# Mutating an antibody Fv against a bacterial glyoxalase-like domain protein

The target is a bacterial glyoxalase-like domain protein: MNNKYRYHHLGIPTTIPVDGEKYLPDYKIYHCGYEDSEFGIEWMRYESDCKLPEIVKTIPHVAFEVDNIFDAIKGRKVIIEPNSPSDGVIVAFIEENGAPIELIQTKK

Starting Fv, with heavy chain (HC) and light chain (LC) each numbered sequentially: VH: QVQLVQSGAEVKKPGSSVKVSCKASGYDFESGAISWVRQAPGQGLEWIGGIFVDFDLPNYNAKFQGRVTITVDKSTTTAYMELSSLRSEDTAVYFCARRLGSFLSPAFAVWGQGTTVTVSS VL: DIQMTQSPSSLSASVGDRVTITCKASQSINIMLAWYQQKPGKAPKFLIYADDSRESGVPDRFSGSGSGTDFTLTISSLQPEDFATYFCQQLVMQPLTFGQGTKLEIK

The two are predicted to dock like this:
């Protein structure tokens, strides 16, 4: 088993409102399902002025937890460099085979 | 009032090391990152590296890998940058800067006053 | 590494003039670009992002635009305090590189 990348969620873009959406006003994103989904499926609806890169807003992404985010991005095609969207979390996005991959480091 | 206050000017011989301090105040020091940037005389700005303070997680420009160490002391809210094996081309003003740490506010929002490091024989 | 190339390297202008400074990235950085102002002997000061989002207290005469590889900082009516060196910086991939700078001088 490869413990280097631990599955976290699948993020799926949608243009159709989903019942029970929660809004992230700073990011201009509606999201649903992540915290309550057994298989980690997150539906995401982006407003037109959302600042995320187009690839992230249009193509599903798989997210993995990693132990060191800077090691994980070495030699990768980086879309969004490591940043902290909330306390205790650093995230980055890379592109692999034309799709976005989210990498997540949590404080231990 | 957010402030970054740096240590004073240094004159160093080639082959030695310098350690510059950056004392932070006026905000939650563990929030976000501290970056280091230098500016040689009459030249532009060069990113050296940074550290996510809460994670104690540094990252470096490959140009400086092996010669630079960036650390924090959370108890004194101070960041440090140590550059070793100094050469004359390392003569520059060294700045620390605070980065809020999210992609929504990724700019270097607050800067220290700069520390002049002169490397001469 | 992503190279950032500014144009022009220097510019002479008068108070009241409209000026435009450009920055070109060697590969797409989407909208992840910041502009800084630096006066002699001082640290750089963050001004504005490419999407026109700006630091508190930055005057409305400063505007940012562009996406992808081509970016523009515009000052609509120069004031005496605007004569400085301006730098762009890409914020998408480490090393977080700066442009070489544009020195804006009094004509």

All structures and binding effects here are computed estimates that only experiments could confirm.

## 1. HC L57N

Predicted binding was sharply reduced by HC L57N, in CDR-H2. The leucine had rested against F70, on a target helix, whereas the asparagine candidate could not be placed reliably on the target. Asparagine is close to leucine in size but polar, so it probably made a poor partner for the aromatic ring. The starting Fv remained the template.

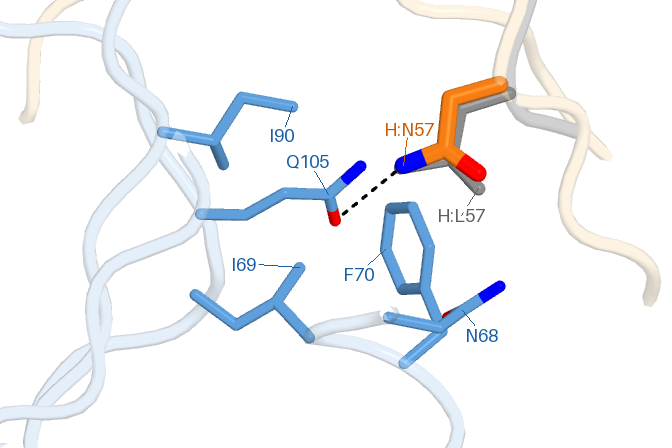
HC L57N near target N68, I69, F70, I90 and Q105, with the old side chain gray, the new one orange and target residues blue. Each close-up shows one of several predicted models, with close polar atoms joined by dashes; only those that persist from model to model count as bonds in the text.

## 2. LC M93Q

With LC M93Q in CDR-L3, the modelled interface improved, and this candidate became the template. Methionine had only grazed target E81, and glutamine formed no persistent contact, so the contacts do not explain the gain. A polar amide may simply have suited a largely unburied position better.

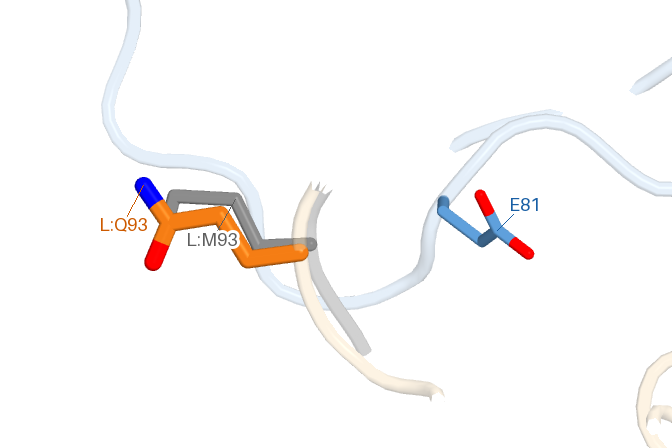
LC M93Q beside target E81.

## 3. HC G101P

HC G101P, in CDR-H3, improved predicted binding and was carried forward. Proline kept glycine's main-chain hydrogen bond with target S84 and added packing against that residue. Elsewhere, HC S102 gained a hydrogen bond to target Y27, HC F103 settled against target N83, and LC Q93 reached the backbone of target R76 with a hydrogen bond. Proline restricts a backbone that glycine leaves flexible, so it may have held the loop in a shape suited to the target.

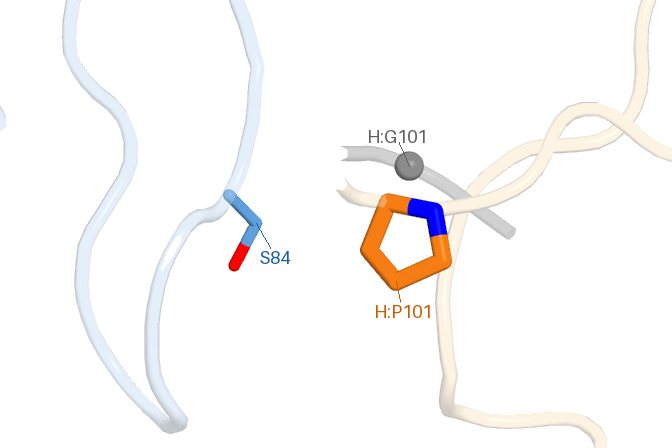
HC G101P beside target S84.

## 4. LC I31A

The CDR-L1 mutation LC I31A was inferior to the template by the score and was dropped. Isoleucine had lain against target K51, while alanine made no lasting contact. The hydrogen bonds from LC S53 to target K51 and from LC Q93 to target R76 also disappeared. Lysine has a long hydrocarbon stem beneath its charge, and alanine was probably too short to cover it.

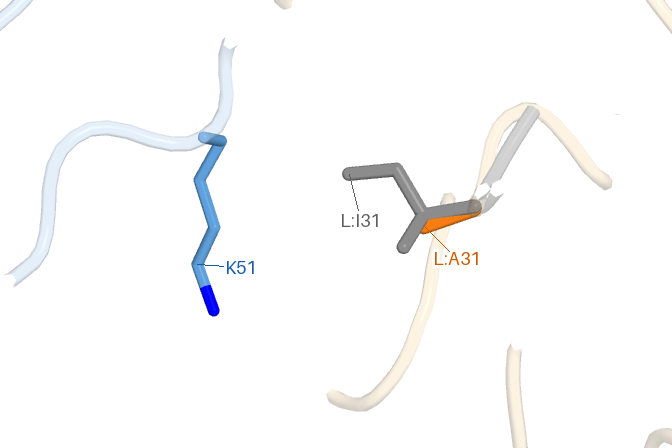
LC I31A beside target K51.

## 5. HC S105R + LC Q94L

Combining HC S105R in CDR-H3 with LC Q94L in CDR-L3 greatly reduced predicted binding, so the template stood. HC S105 had no stable target partner, but LC Q94 had touched target F70 and E81 and hydrogen-bonded to the latter. No dependable model of the new complex emerged. A bulky arginine could have disturbed CDR-H3, and leucine cannot make a side-chain hydrogen bond, but their effects cannot be separated here.

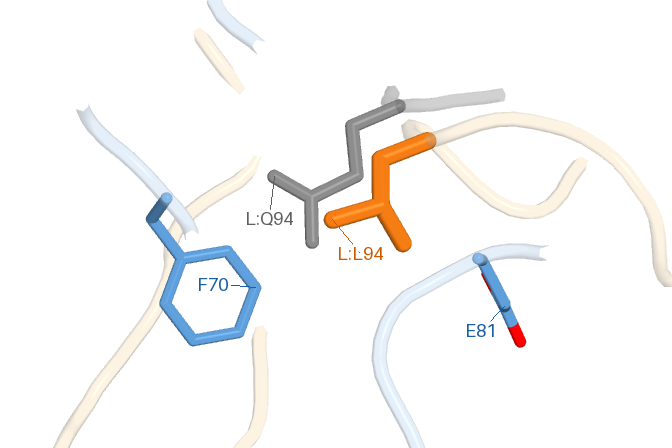
LC Q94L with target F70 and E81.

## 6. HC S102G

The modelled interface deteriorated with HC S102G, which was not kept. Serine's hydrogen bond to target Y27 gave way to a main-chain bond between glycine and target S84, while HC P101 lost its own bond to S84. HC F103 came away from target I80 and N83. New contacts, including HC F55 with target Q105 and HC L104 with target L52, did not compensate. The extra flexibility probably let CDR-H3 slip into a less favorable arrangement.

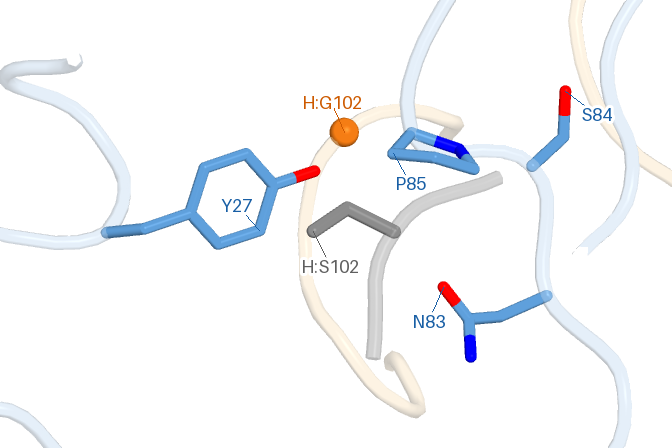
HC S102G among target Y27, N83, S84 and P85.

## 7. LC V92F + LC Q94L

LC V92F + LC Q94L, both in CDR-L3, reduced predicted binding, and neither was retained. Valine had fitted against target I79, whereas phenylalanine merely brushed target E81. LC L94 still met target F70 and E81, with the hydrogen bond to E81 now made through backbone. The salt bridge from HC R99 to target E81 was lost, as was the bond from HC S102 to target Y27. Extra hydrophobic bulk may have upset the polar surroundings of E81, though either mutation could be responsible.

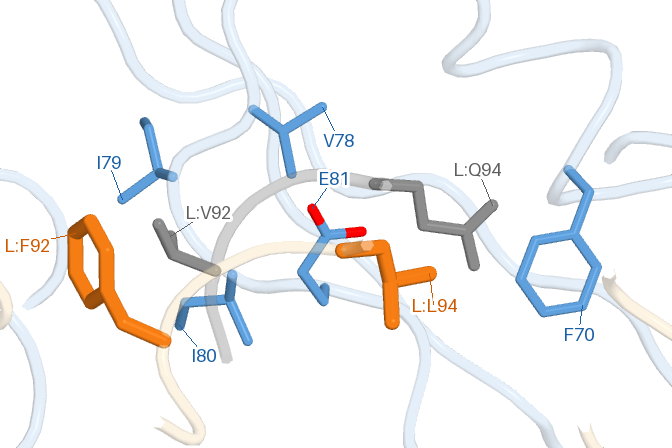
LC V92F + LC Q94L with target F70, V78, I79, I80 and E81.

## 8. HC S102L

By the score, HC S102L was far inferior, and serine stayed. Leucine could not reproduce the hydrogen bond to target Y27 and only skimmed D26 and Y27. As with glycine, HC P101 lost its bond to target S84 and HC F103 left target I80, despite some new packing elsewhere. That shared pattern suggests that disturbing the neighboring loop residues was the main cost.

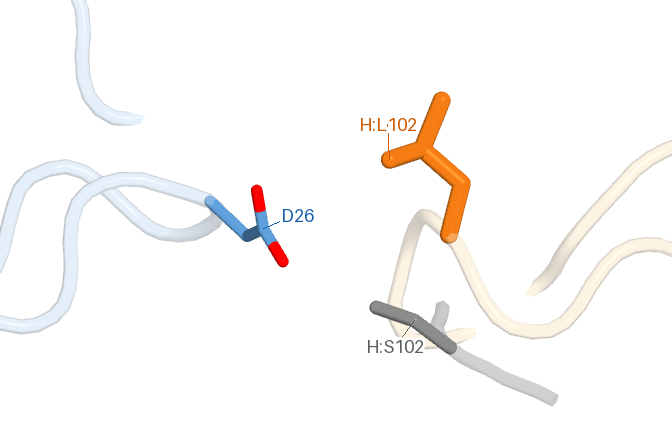
HC S102L near target D26, with the old binder superimposed on the new pose.

## 9. HC L104F

HC L104F made the modelled interface deteriorate markedly and was discarded. This CDR-H3 leucine had contacted target D26 and Y27, while phenylalanine lay against Y27, K51 and L52. HC F103 lost its packing with target N83, and the LC S53 and LC Q93 hydrogen bonds vanished. The larger, flatter ring found partners of its own, but apparently at the expense of the surrounding fit.

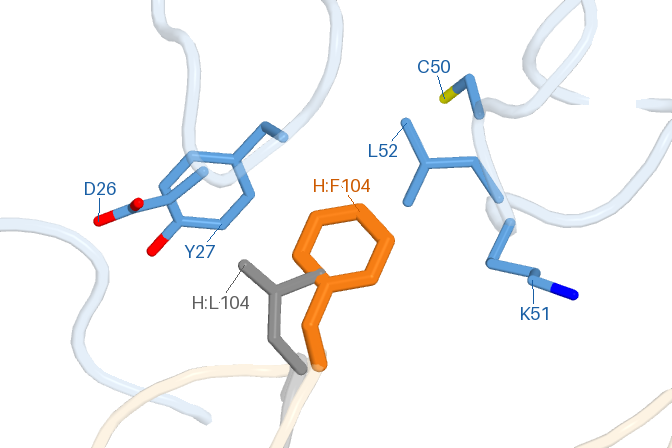
HC L104F with target D26, Y27, C50, K51 and L52.

## 10. HC F52W + LC Q93W

Predicted binding was strongly reduced for HC F52W + LC Q93W, leaving the template as it was. In CDR-H2, tryptophan retained target F70, N83 and I90 but exchanged P82 for S84. In CDR-L3, tryptophan stayed against target V78 without glutamine's bond to the R76 backbone. HC L104, LC N30 and LC V92 lost contact with target D26, P53 and I79, respectively. Such scattered losses suggest that added bulk shifted the Fv, although neither mutation was tested alone.

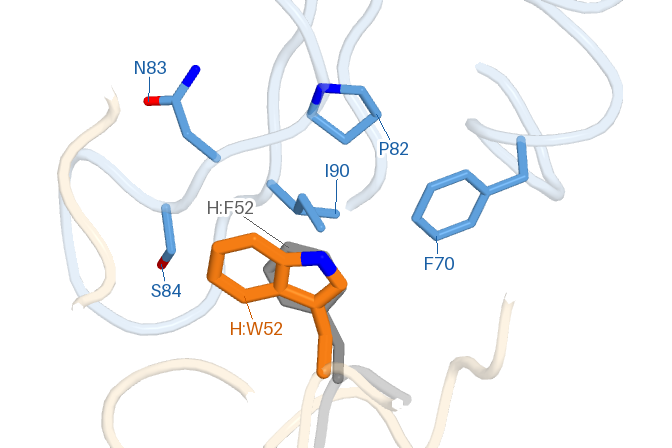
HC F52W with target F70, P82, N83, S84 and I90.

## 11. LC S53P

LC S53P, in CDR-L2, left predicted binding essentially unchanged and was not adopted. Serine's hydrogen bond to target K51 went, and proline offered no regular contact in its place. That bond therefore seems dispensable, perhaps because LC D51 already paired with the same lysine through a salt bridge.

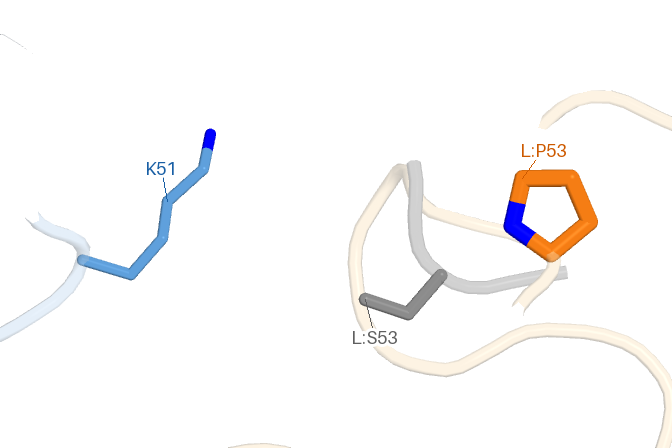
LC S53P beside target K51.

## 12. HC S102D

The HC S102D candidate was about level by the score, so the template kept serine. Aspartate traded the hydrogen bond to target Y27 for glancing contacts with Y27, N83, S84 and P85, and LC S53 lost its bond to target K51. Unlike glycine and leucine, it preserved the HC P101 bond to target S84 and the HC F103 contact with target I80. A small polar side chain may be enough to maintain this loop's shape.

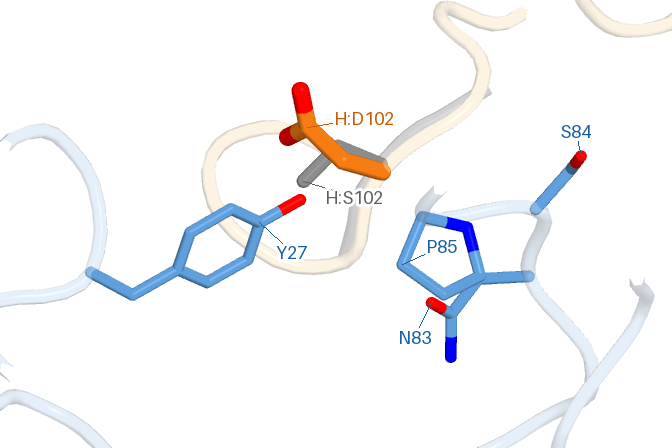
HC S102D among target Y27, N83, S84 and P85.

## 13. HC P101T + LC V92Y

With HC P101T + LC V92Y, the modelled interface deteriorated severely, and both were dropped. Threonine reproduced proline's contacts with target S84, but tyrosine gave up target I79 and scarcely reached E81. The salt bridge between HC R99 and target E81 broke, and contacts with target D26 and P53 were lost. The same bridge had broken in the candidate containing LC V92F, which casts suspicion on aromatic rings there. Both were paired mutations, however, and losing proline's rigidity may also have mattered.

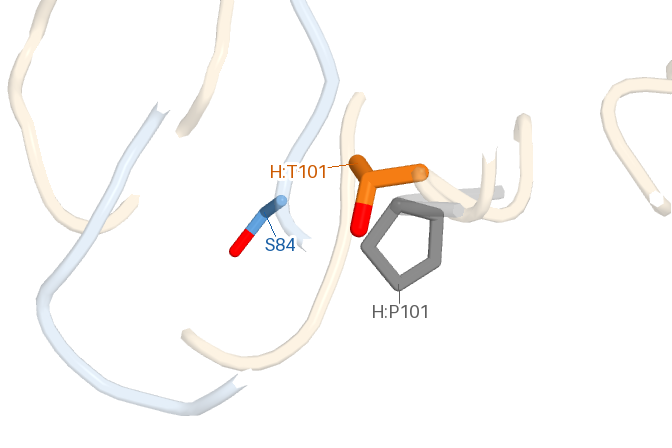
HC P101T beside target S84.

## 14. HC P106N + LC M32F

HC P106N + LC M32F improved predicted binding and became the template. In CDR-H3, proline had made no consistent contact, and asparagine only lightly touched target E81. In CDR-L1, phenylalanine sat against target P53, as methionine had. LC V92 gained target V78, while HC F52 lost target P82 and HC L104 lost target D26. Aromatic rings often stack well on proline, and removing HC P106 may have relaxed its loop, but the gain can only be assigned to the pair.

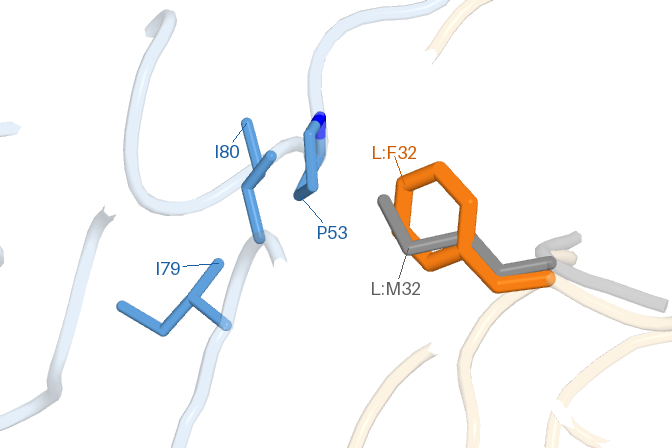
LC M32F with target P53, I79 and I80.

## 15. HC S102T + LC N30D

Predicted binding was roughly unchanged by HC S102T + LC N30D, and the pair was not taken up. Threonine lacked serine's bond to target Y27 and made only faint contacts, much like aspartate at that position. LC D30 remained against target P53. LC I31 and LC F32 gained packing with target K51 and I80, respectively, while HC P101 lost packing with target S84. These changes may have balanced out.

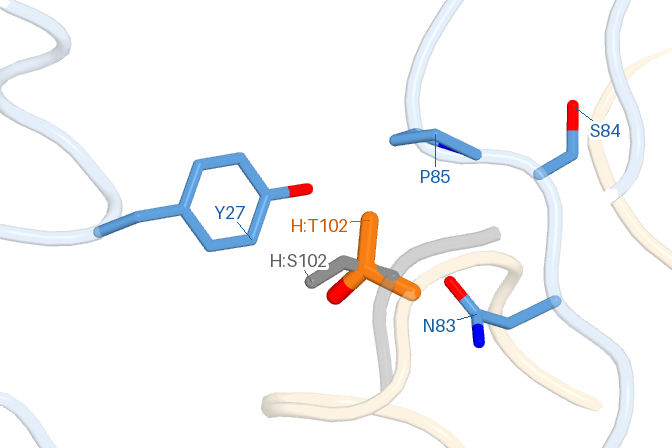
HC S102T among target Y27, N83, S84 and P85.

## The best design and what the predictions favor

Candidate 14 was the best overall, carrying HC G101P + HC P106N + LC M32F + LC M93Q, with predicted binding greatly improved over the starting Fv.

Its sequence: VH: QVQLVQSGAEVKKPGSSVKVSCKASGYDFESGAISWVRQAPGQGLEWIGGIFVDFDLPNYNAKFQGRVTITVDKSTTTAYMELSSLRSEDTAVYFCARRLPSFLSNAFAVWGQGTTVTVSS VL: DIQMTQSPSSLSASVGDRVTITCKASQSINIFLAWYQQKPGKAPKFLIYADDSRESGVPDRFSGSGSGTDFTLTISSLQPEDFATYFCQQLVQQPLTFGQGTKLEIK

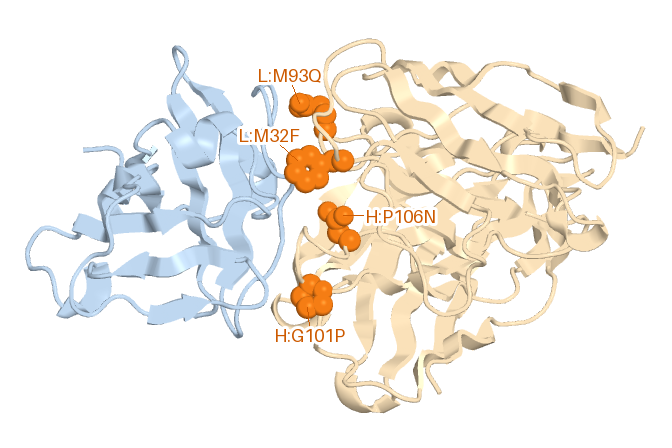
The final complex, with the target pale blue, the binder pale orange and side chains that differ from the start as orange spheres.

The predictions favor closely fitted hydrophobic side chains at the center of this interface. HC F52, F55 and L57 together covered target F70 and the strand residues V89 and I90. HC F103 and L104 engaged the target loops around Y27, K51, L52 and I80, while LC V92 met target V78 and I79, and LC F32 met target P53.

Around that packing, the models favor complementary charges and hydrogen bonds: HC D54 with target K107, LC D51 with target K51, HC R99 and LC Q94 with target E81, and LC Q93 with the target backbone at R76 and V78. The charged binder residues were never mutated, so their importance is inferred from the structures. In CDR-H3, the preference is for proline at HC 101 and a small polar residue at HC 102, whereas LC S53 appears replaceable.

The predictions argue against asparagine at HC 57, shortening LC I31 to alanine, glycine or leucine at HC 102, and phenylalanine at HC 104. Paired mutations also warn, less conclusively, against aromatics at LC 92, tryptophan at HC 52 or LC 93, leucine at LC 94 and arginine at HC 105.